Target, D-alanine--poly(phosphoribitol) ligase subunit 2 from Halodesulfovibrio: MFLVEEYRCNTVYYKTFNNVDGIIVNLNERIKKLVEELTFKKVSIDEPLYTSNLIDSMGTVDLALMLEDEFNIKIGTEDIIEPNFDSIEKLSNYVTTRIS

Starting binder, a nanobody (VHH): QVQLQESGGGSVQAGGSLKLSCAASGRSISTYRLGWFRQAPGQDREFVATISEGGGTNYADSVKGRFTISRDNAKNTGYLQMNSLKPEDTAVYYCAARRLDASGGRKLETYWGQGTQVTVSS

The site spans helical target residues Glu36 to Thr39, Asp62, Leu65, Met66 and Asp69, and loop residues Phe40, Lys41 and Ser52 to Asp56. It mixes acidic and hydrophobic side chains. Numbering is sequential along each chain, rather than by an antibody scheme, and all substitutions are in the binder. Every structure and outcome here comes from computation, not experiment.

## Mutant 1

In CDR3, binder Arg106 rests against target Leu65 and forms a salt bridge with Glu68. What does Arg106Gln do?

Result: Predicted binding is reduced, and no reliable pose emerges. Glutamine may give up arginine's contacts without offering anything in return.

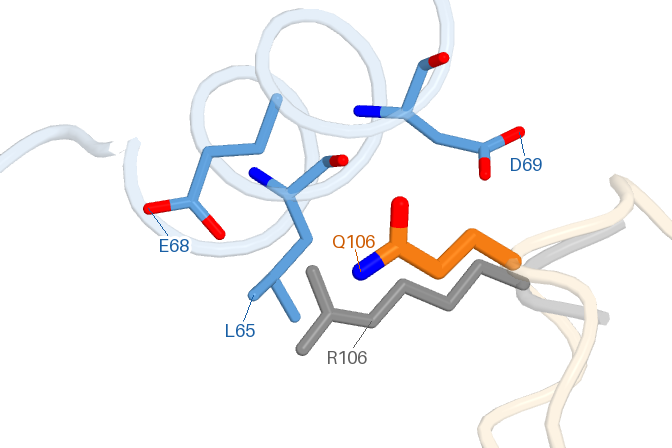
Arg106Gln overlaid on the earlier pose, with the old side chain gray, the new one orange, and target Leu65, Glu68 and Asp69 blue. Here and below, any dashes link polar atoms that lie close in one sampled model; some don't hold up in repeat predictions, and the text doesn't count them.

## Mutant 2

What if Arg106Glu reverses the charge facing target Glu68?

Result: Predicted affinity falls. The binder's placement is uncertain, but repulsion from this acidic patch is a plausible cause.

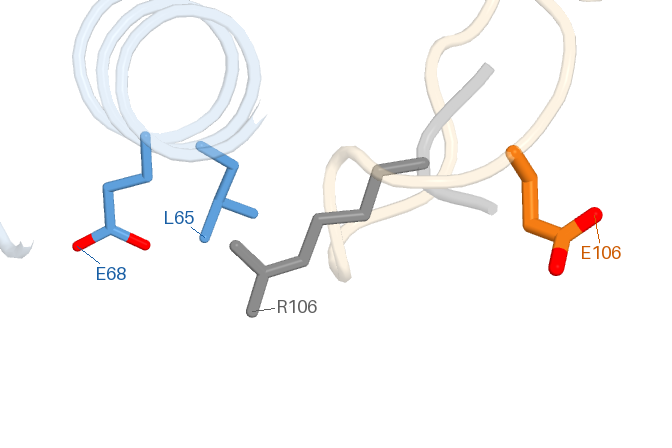
Arg106Glu overlaid on the earlier pose, beside target Leu65 and Glu68.

## Mutant 3

Binder Arg98, in CDR3, hydrogen-bonds to the backbone of target Glu37 and lies against Glu37, Leu38 and Phe40. How does Arg98Gly fare?

Result: It is predicted to be damaging, and its contacts cannot be assigned. Removing the side chain probably costs both the bond and the packing.

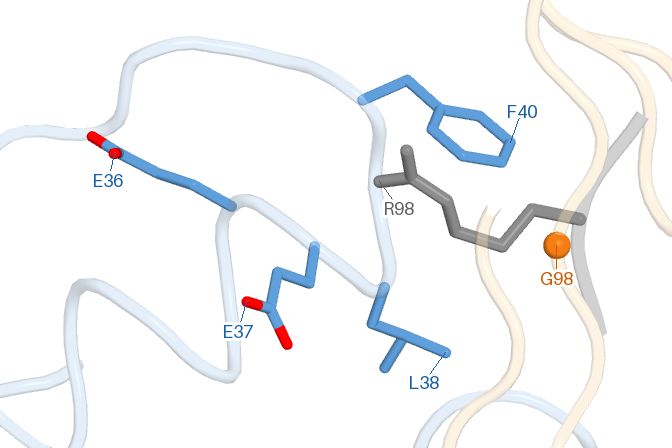
Arg98Gly with target Glu36, Glu37, Leu38 and Phe40.

## Mutant 4

What happens when Arg98Asp replaces that arginine beside target Glu37 with an acid?

Result: The mutant is inferior by the score and lacks a dependable pose. Aspartate cannot donate arginine's hydrogen bond and may be repelled by the target's glutamates.

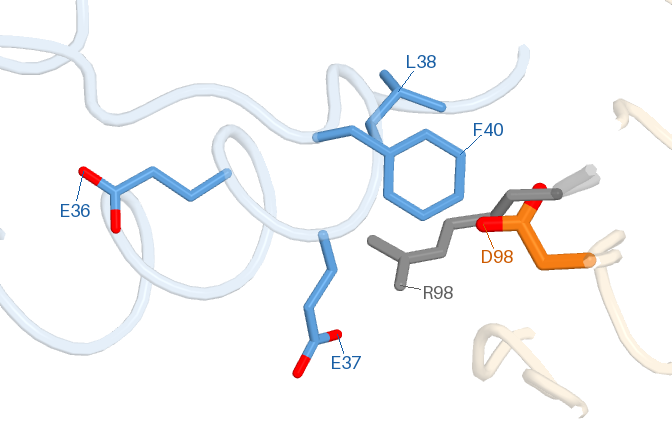
Arg98Asp with target Glu36, Glu37, Leu38 and Phe40.

## Mutant 5

Binder Gly35, in CDR1, just grazes target Phe40. What is the effect of Gly35Asp?

Result: It is predicted to diminish binding. The geometry is unresolved, but a charged side chain may crowd the hydrophobic space around the ring.

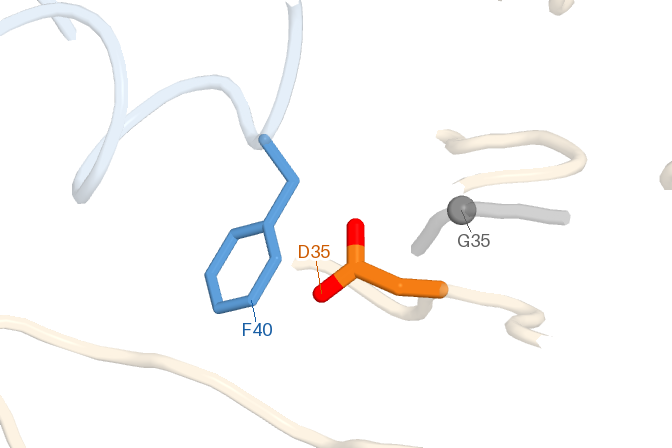
Gly35Asp with target Phe40.

## Mutant 6

Binder Arg98 touches target Phe40 as well as Glu37 and Leu38. How does the aromatic substitution Arg98Tyr compare?

Result: Predicted affinity falls, with no trustworthy pose. Since glycine, aspartate and tyrosine all lose ground, arginine's reach and positive charge probably matter here.

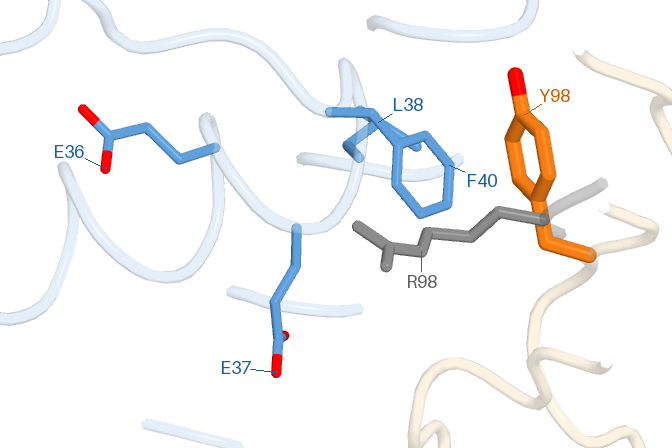
Arg98Tyr with target Glu36, Glu37, Leu38 and Phe40.

## Mutant 7

What does Arg106Pro do in place of the arginine that meets target Leu65 and Glu68?

Result: It is predicted to boost binding and is carried forward. Binder Pro106 sits against target Asp69, so the salt bridge is dispensable. Proline may compensate by stiffening CDR3 in a suitable shape, as glutamine and glutamate would not.

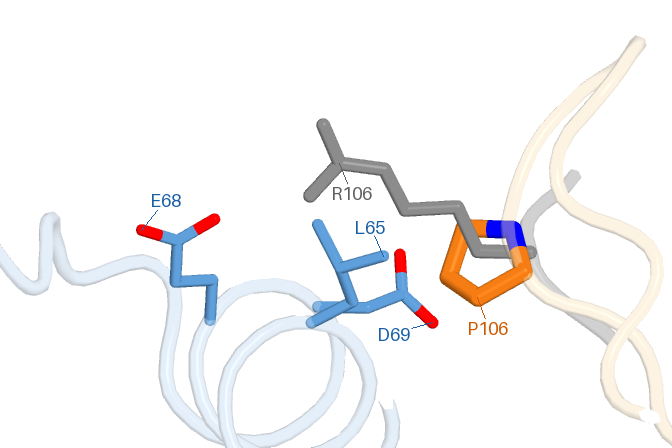
Arg106Pro with target Leu65, Glu68 and Asp69.

## Mutant 8

Binder Arg33, in CDR1, contacts target Thr39 and Phe40 and hydrogen-bonds to the Leu54 backbone. In CDR2, the backbone of binder Gly54 hydrogen-bonds to target Asp56. What follows from Arg33Lys + Gly54Ala?

Result: Predicted binding is greatly reduced relative to the best design so far, and the pose is uncertain. Lysine may not reproduce arginine's bonding geometry, though neither substitution is tested alone.

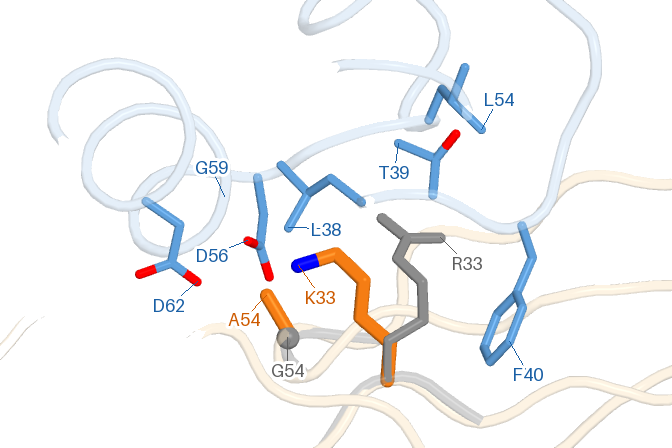
Arg33Lys + Gly54Ala overlaid on the earlier pose, near target Thr39, Phe40, Leu54 and Asp56.

## Mutant 9

Binder Gly56, in CDR2, lightly brushes target Asn53, while binder Arg33 bonds to target Leu54. How does Arg33Lys + Gly56Tyr perform?

Result: It is far inferior by the score and cannot be placed reliably. The recurring Arg33Lys is a suspect, but tyrosine's bulk could also contribute.

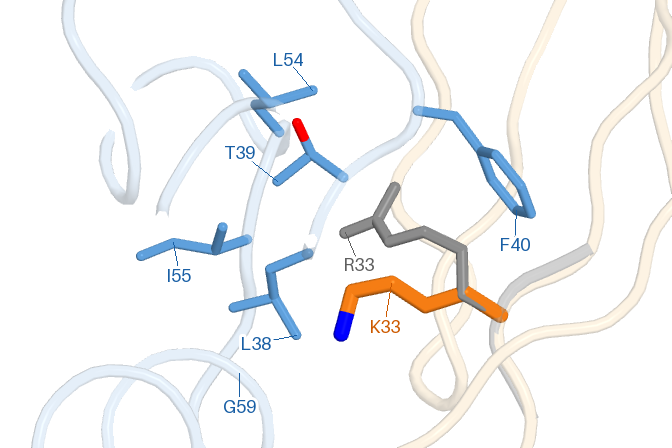
Arg33Lys overlaid on the earlier pose, near target Leu38, Thr39, Phe40 and Leu54.

## Mutant 10

Binder Thr57 (CDR2) skims target Ser52 and Asn53, and binder Ala102 (CDR3) skims target Leu65. What does Thr57Lys + Ala102Thr do?

Result: Predicted affinity rises, and both substitutions are kept. Binder Lys57 and Thr102 make only marginal contact with target Asn53 and Leu65, respectively. The contacts do not explain the gain or show which substitution supplies it.

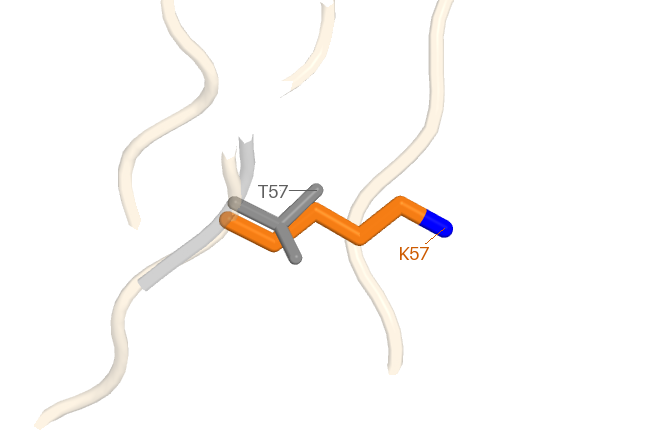
Thr57Lys, with no target residue close enough to be drawn.

## Mutant 11

Binder Glu53, in CDR2, touches target Met58 near the like charges of Asp56 and Asp62. Binder Arg98 bonds to the target Glu37 backbone. How does Glu53Ser + Arg98Leu fare?

Result: The pair is predicted to be severely damaging, leaving no credible pose. Losing Arg98 is the likelier cause, given the earlier single substitutions there.

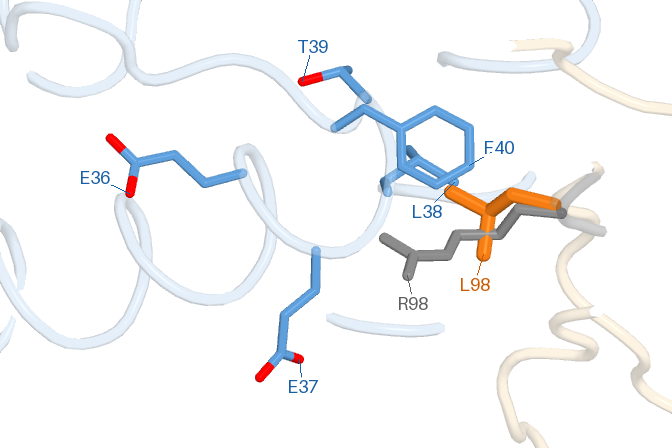
Arg98Leu overlaid on the earlier pose, beside target Glu36 to Phe40.

## Mutant 12

Binder Arg33 meets target Thr39, Phe40 and Leu54, while binder Ser52 (CDR2) only grazes target Asn53, Leu54 and Asp56. What about Arg33Phe + Ser52Lys?

Result: Predicted affinity falls sharply, and the new contacts are unknown. Phenylalanine cannot make arginine's hydrogen bond, and lysine may crowd the target loop. Either could be responsible.

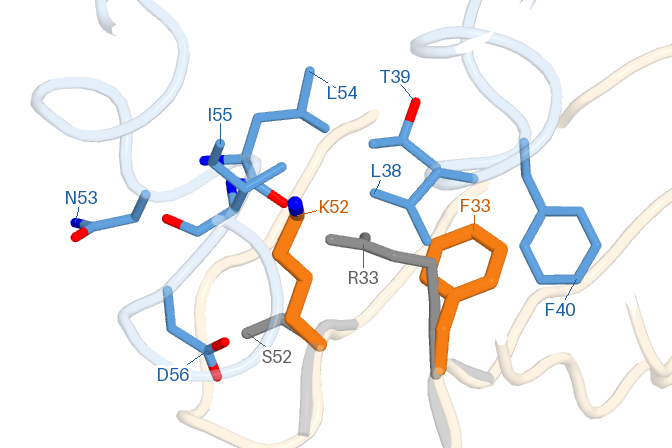
Arg33Phe + Ser52Lys overlaid on the earlier pose, near target Leu38 to Phe40 and Asn53 to Asp56.

## Mutant 13

Binder Thr110, in CDR3, scarcely reaches target Phe40. What is the effect of Thr110Asp?

Result: It is predicted to be advantageous and joins the best design so far. Its own contact with target Phe40 stays faint. Elsewhere, binder Asn58 trades packing against target Lys41 for a hydrogen bond, while binder Arg98 and Leu100 lose their packing against target Leu38 and Leu65, respectively. A small shift of the whole interface may underlie the gain.

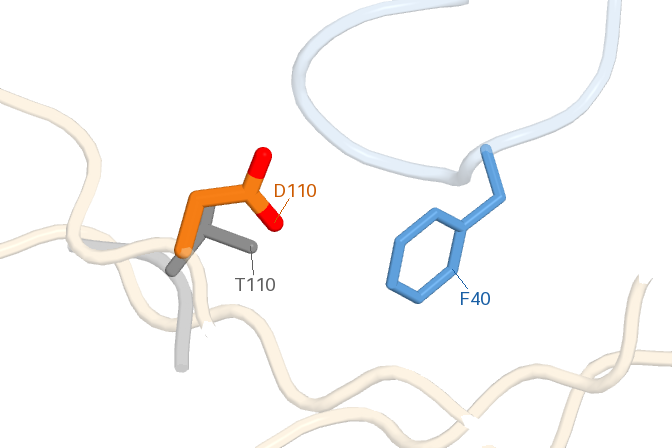
Thr110Asp with target Phe40.

## Mutant 14

Binder Gly54 now only brushes target Asp56. What does Gly54Leu change?

Result: Predicted binding is essentially unchanged, so glycine stays. The leucine lies against target Asp56 and Met58, and its backbone hydrogen-bonds to Asp56. These contacts may be offset by the cost of replacing a flexible loop residue.

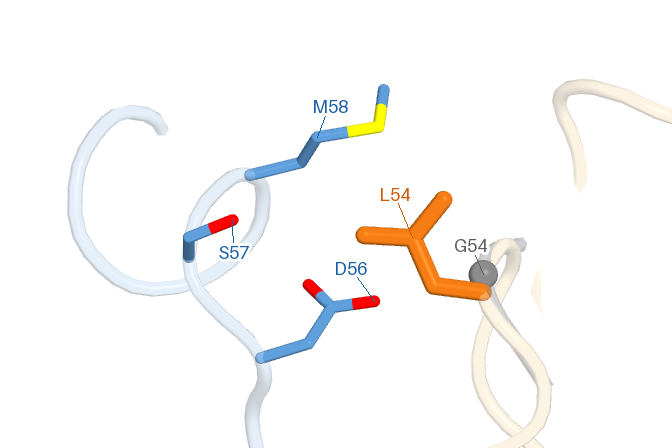
Gly54Leu with target Asp56, Ser57 and Met58.

## Mutant 15

Binder Leu34 (CDR1) and Tyr59 (CDR2) make glancing contact with target Phe40 and Lys41, respectively. How does Leu34Tyr + Tyr59Ala compare?

Result: Predicted binding is reduced. Both contacts remain slight and do not explain the loss. One or both substitutions may disturb the nanobody's own packing.

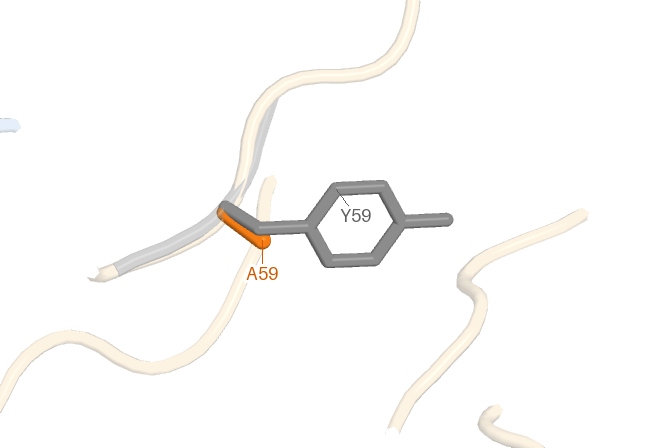
Tyr59Ala, with no target residue near enough to be drawn.

## Mutant 16

Binder Leu100, in CDR3, nestles against target Asp62 and Met66. What happens with Leu100Gln?

Result: Predicted affinity falls steeply, and no convincing pose is found. A polar amide probably suits the methionine's surface much less well than leucine does.

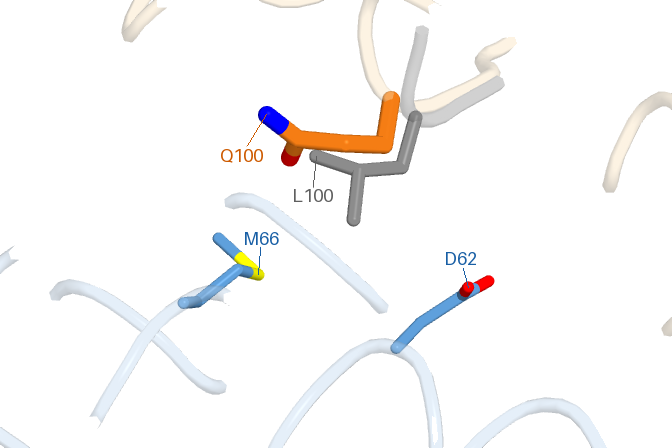
Leu100Gln overlaid on the earlier pose, beside target Asp62 and Met66.

## Mutant 17

Binder Glu53 still lies near the like charge of target Asp62. What does Glu53Ser do alone?

Result: It is predicted to be tolerated, with no clear gain, and is not kept. The serine just grazes target Asp56, and removing the charge apparently matters little. This points further to Arg98Leu as the problem in mutant 11.

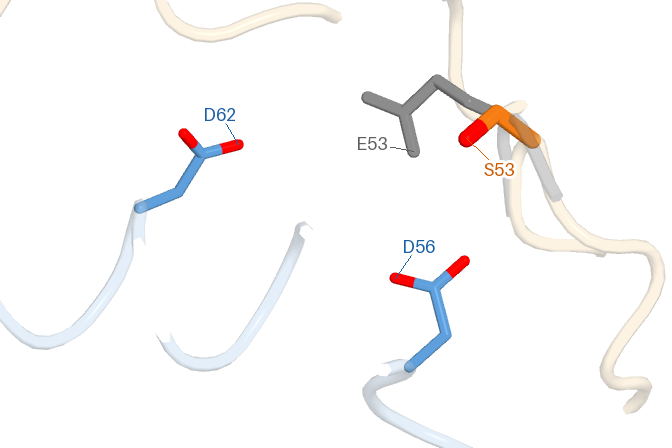
Glu53Ser with target Asp56 and Asp62.

## The best design

The overall best carries Thr57Lys + Ala102Thr + Arg106Pro + Thr110Asp. Its predicted binding is greatly improved over the start, and its interface is modelled with confidence.

Sequence: QVQLQESGGGSVQAGGSLKLSCAASGRSISTYRLGWFRQAPGQDREFVATISEGGGKNYADSVKGRFTISRDNAKNTGYLQMNSLKPEDTAVYYCAARRLDTSGGPKLEDYWGQGTQVTVSS

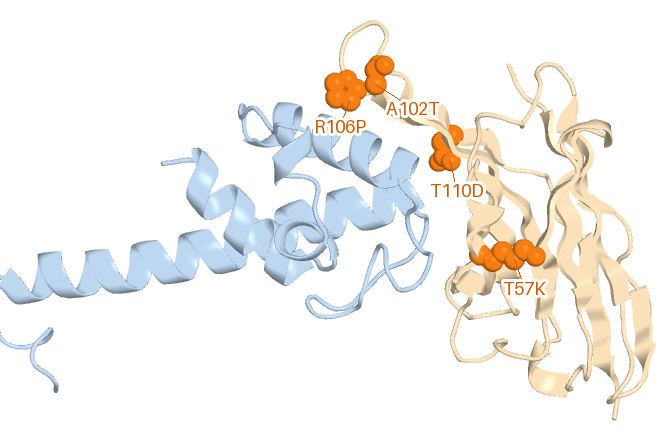
The whole final complex, with the target pale blue, the binder pale orange and side chains that differ from the start as orange spheres.

## What this target wants

The predictions favor hydrophobic surroundings for target Phe40, supplied by binder Phe37, Phe47 and Ala96, although these were never varied. They favor arginine at binder position 98, bonding to the target Glu37 backbone, and leucine at 100, against target Met66. Binder Arg33 probably matters too, though it was changed only in pairs. In the final model, binder Ser52 hydrogen-bonds to target Asp56, and binder Asn58 to target Lys41 and the target Ser52 backbone.

The predicted gains lie around this core: proline at binder position 106, aspartate at 110, and Lys57 together with Thr102. Binder positions 53 and 54 accept serine and leucine, respectively, without clear benefit.

The predictions argue against replacing binder Arg98 or Arg33, putting a polar amide at 100, placing aspartate at 35, using glutamine or glutamate at 106, or combining Leu34Tyr with Tyr59Ala.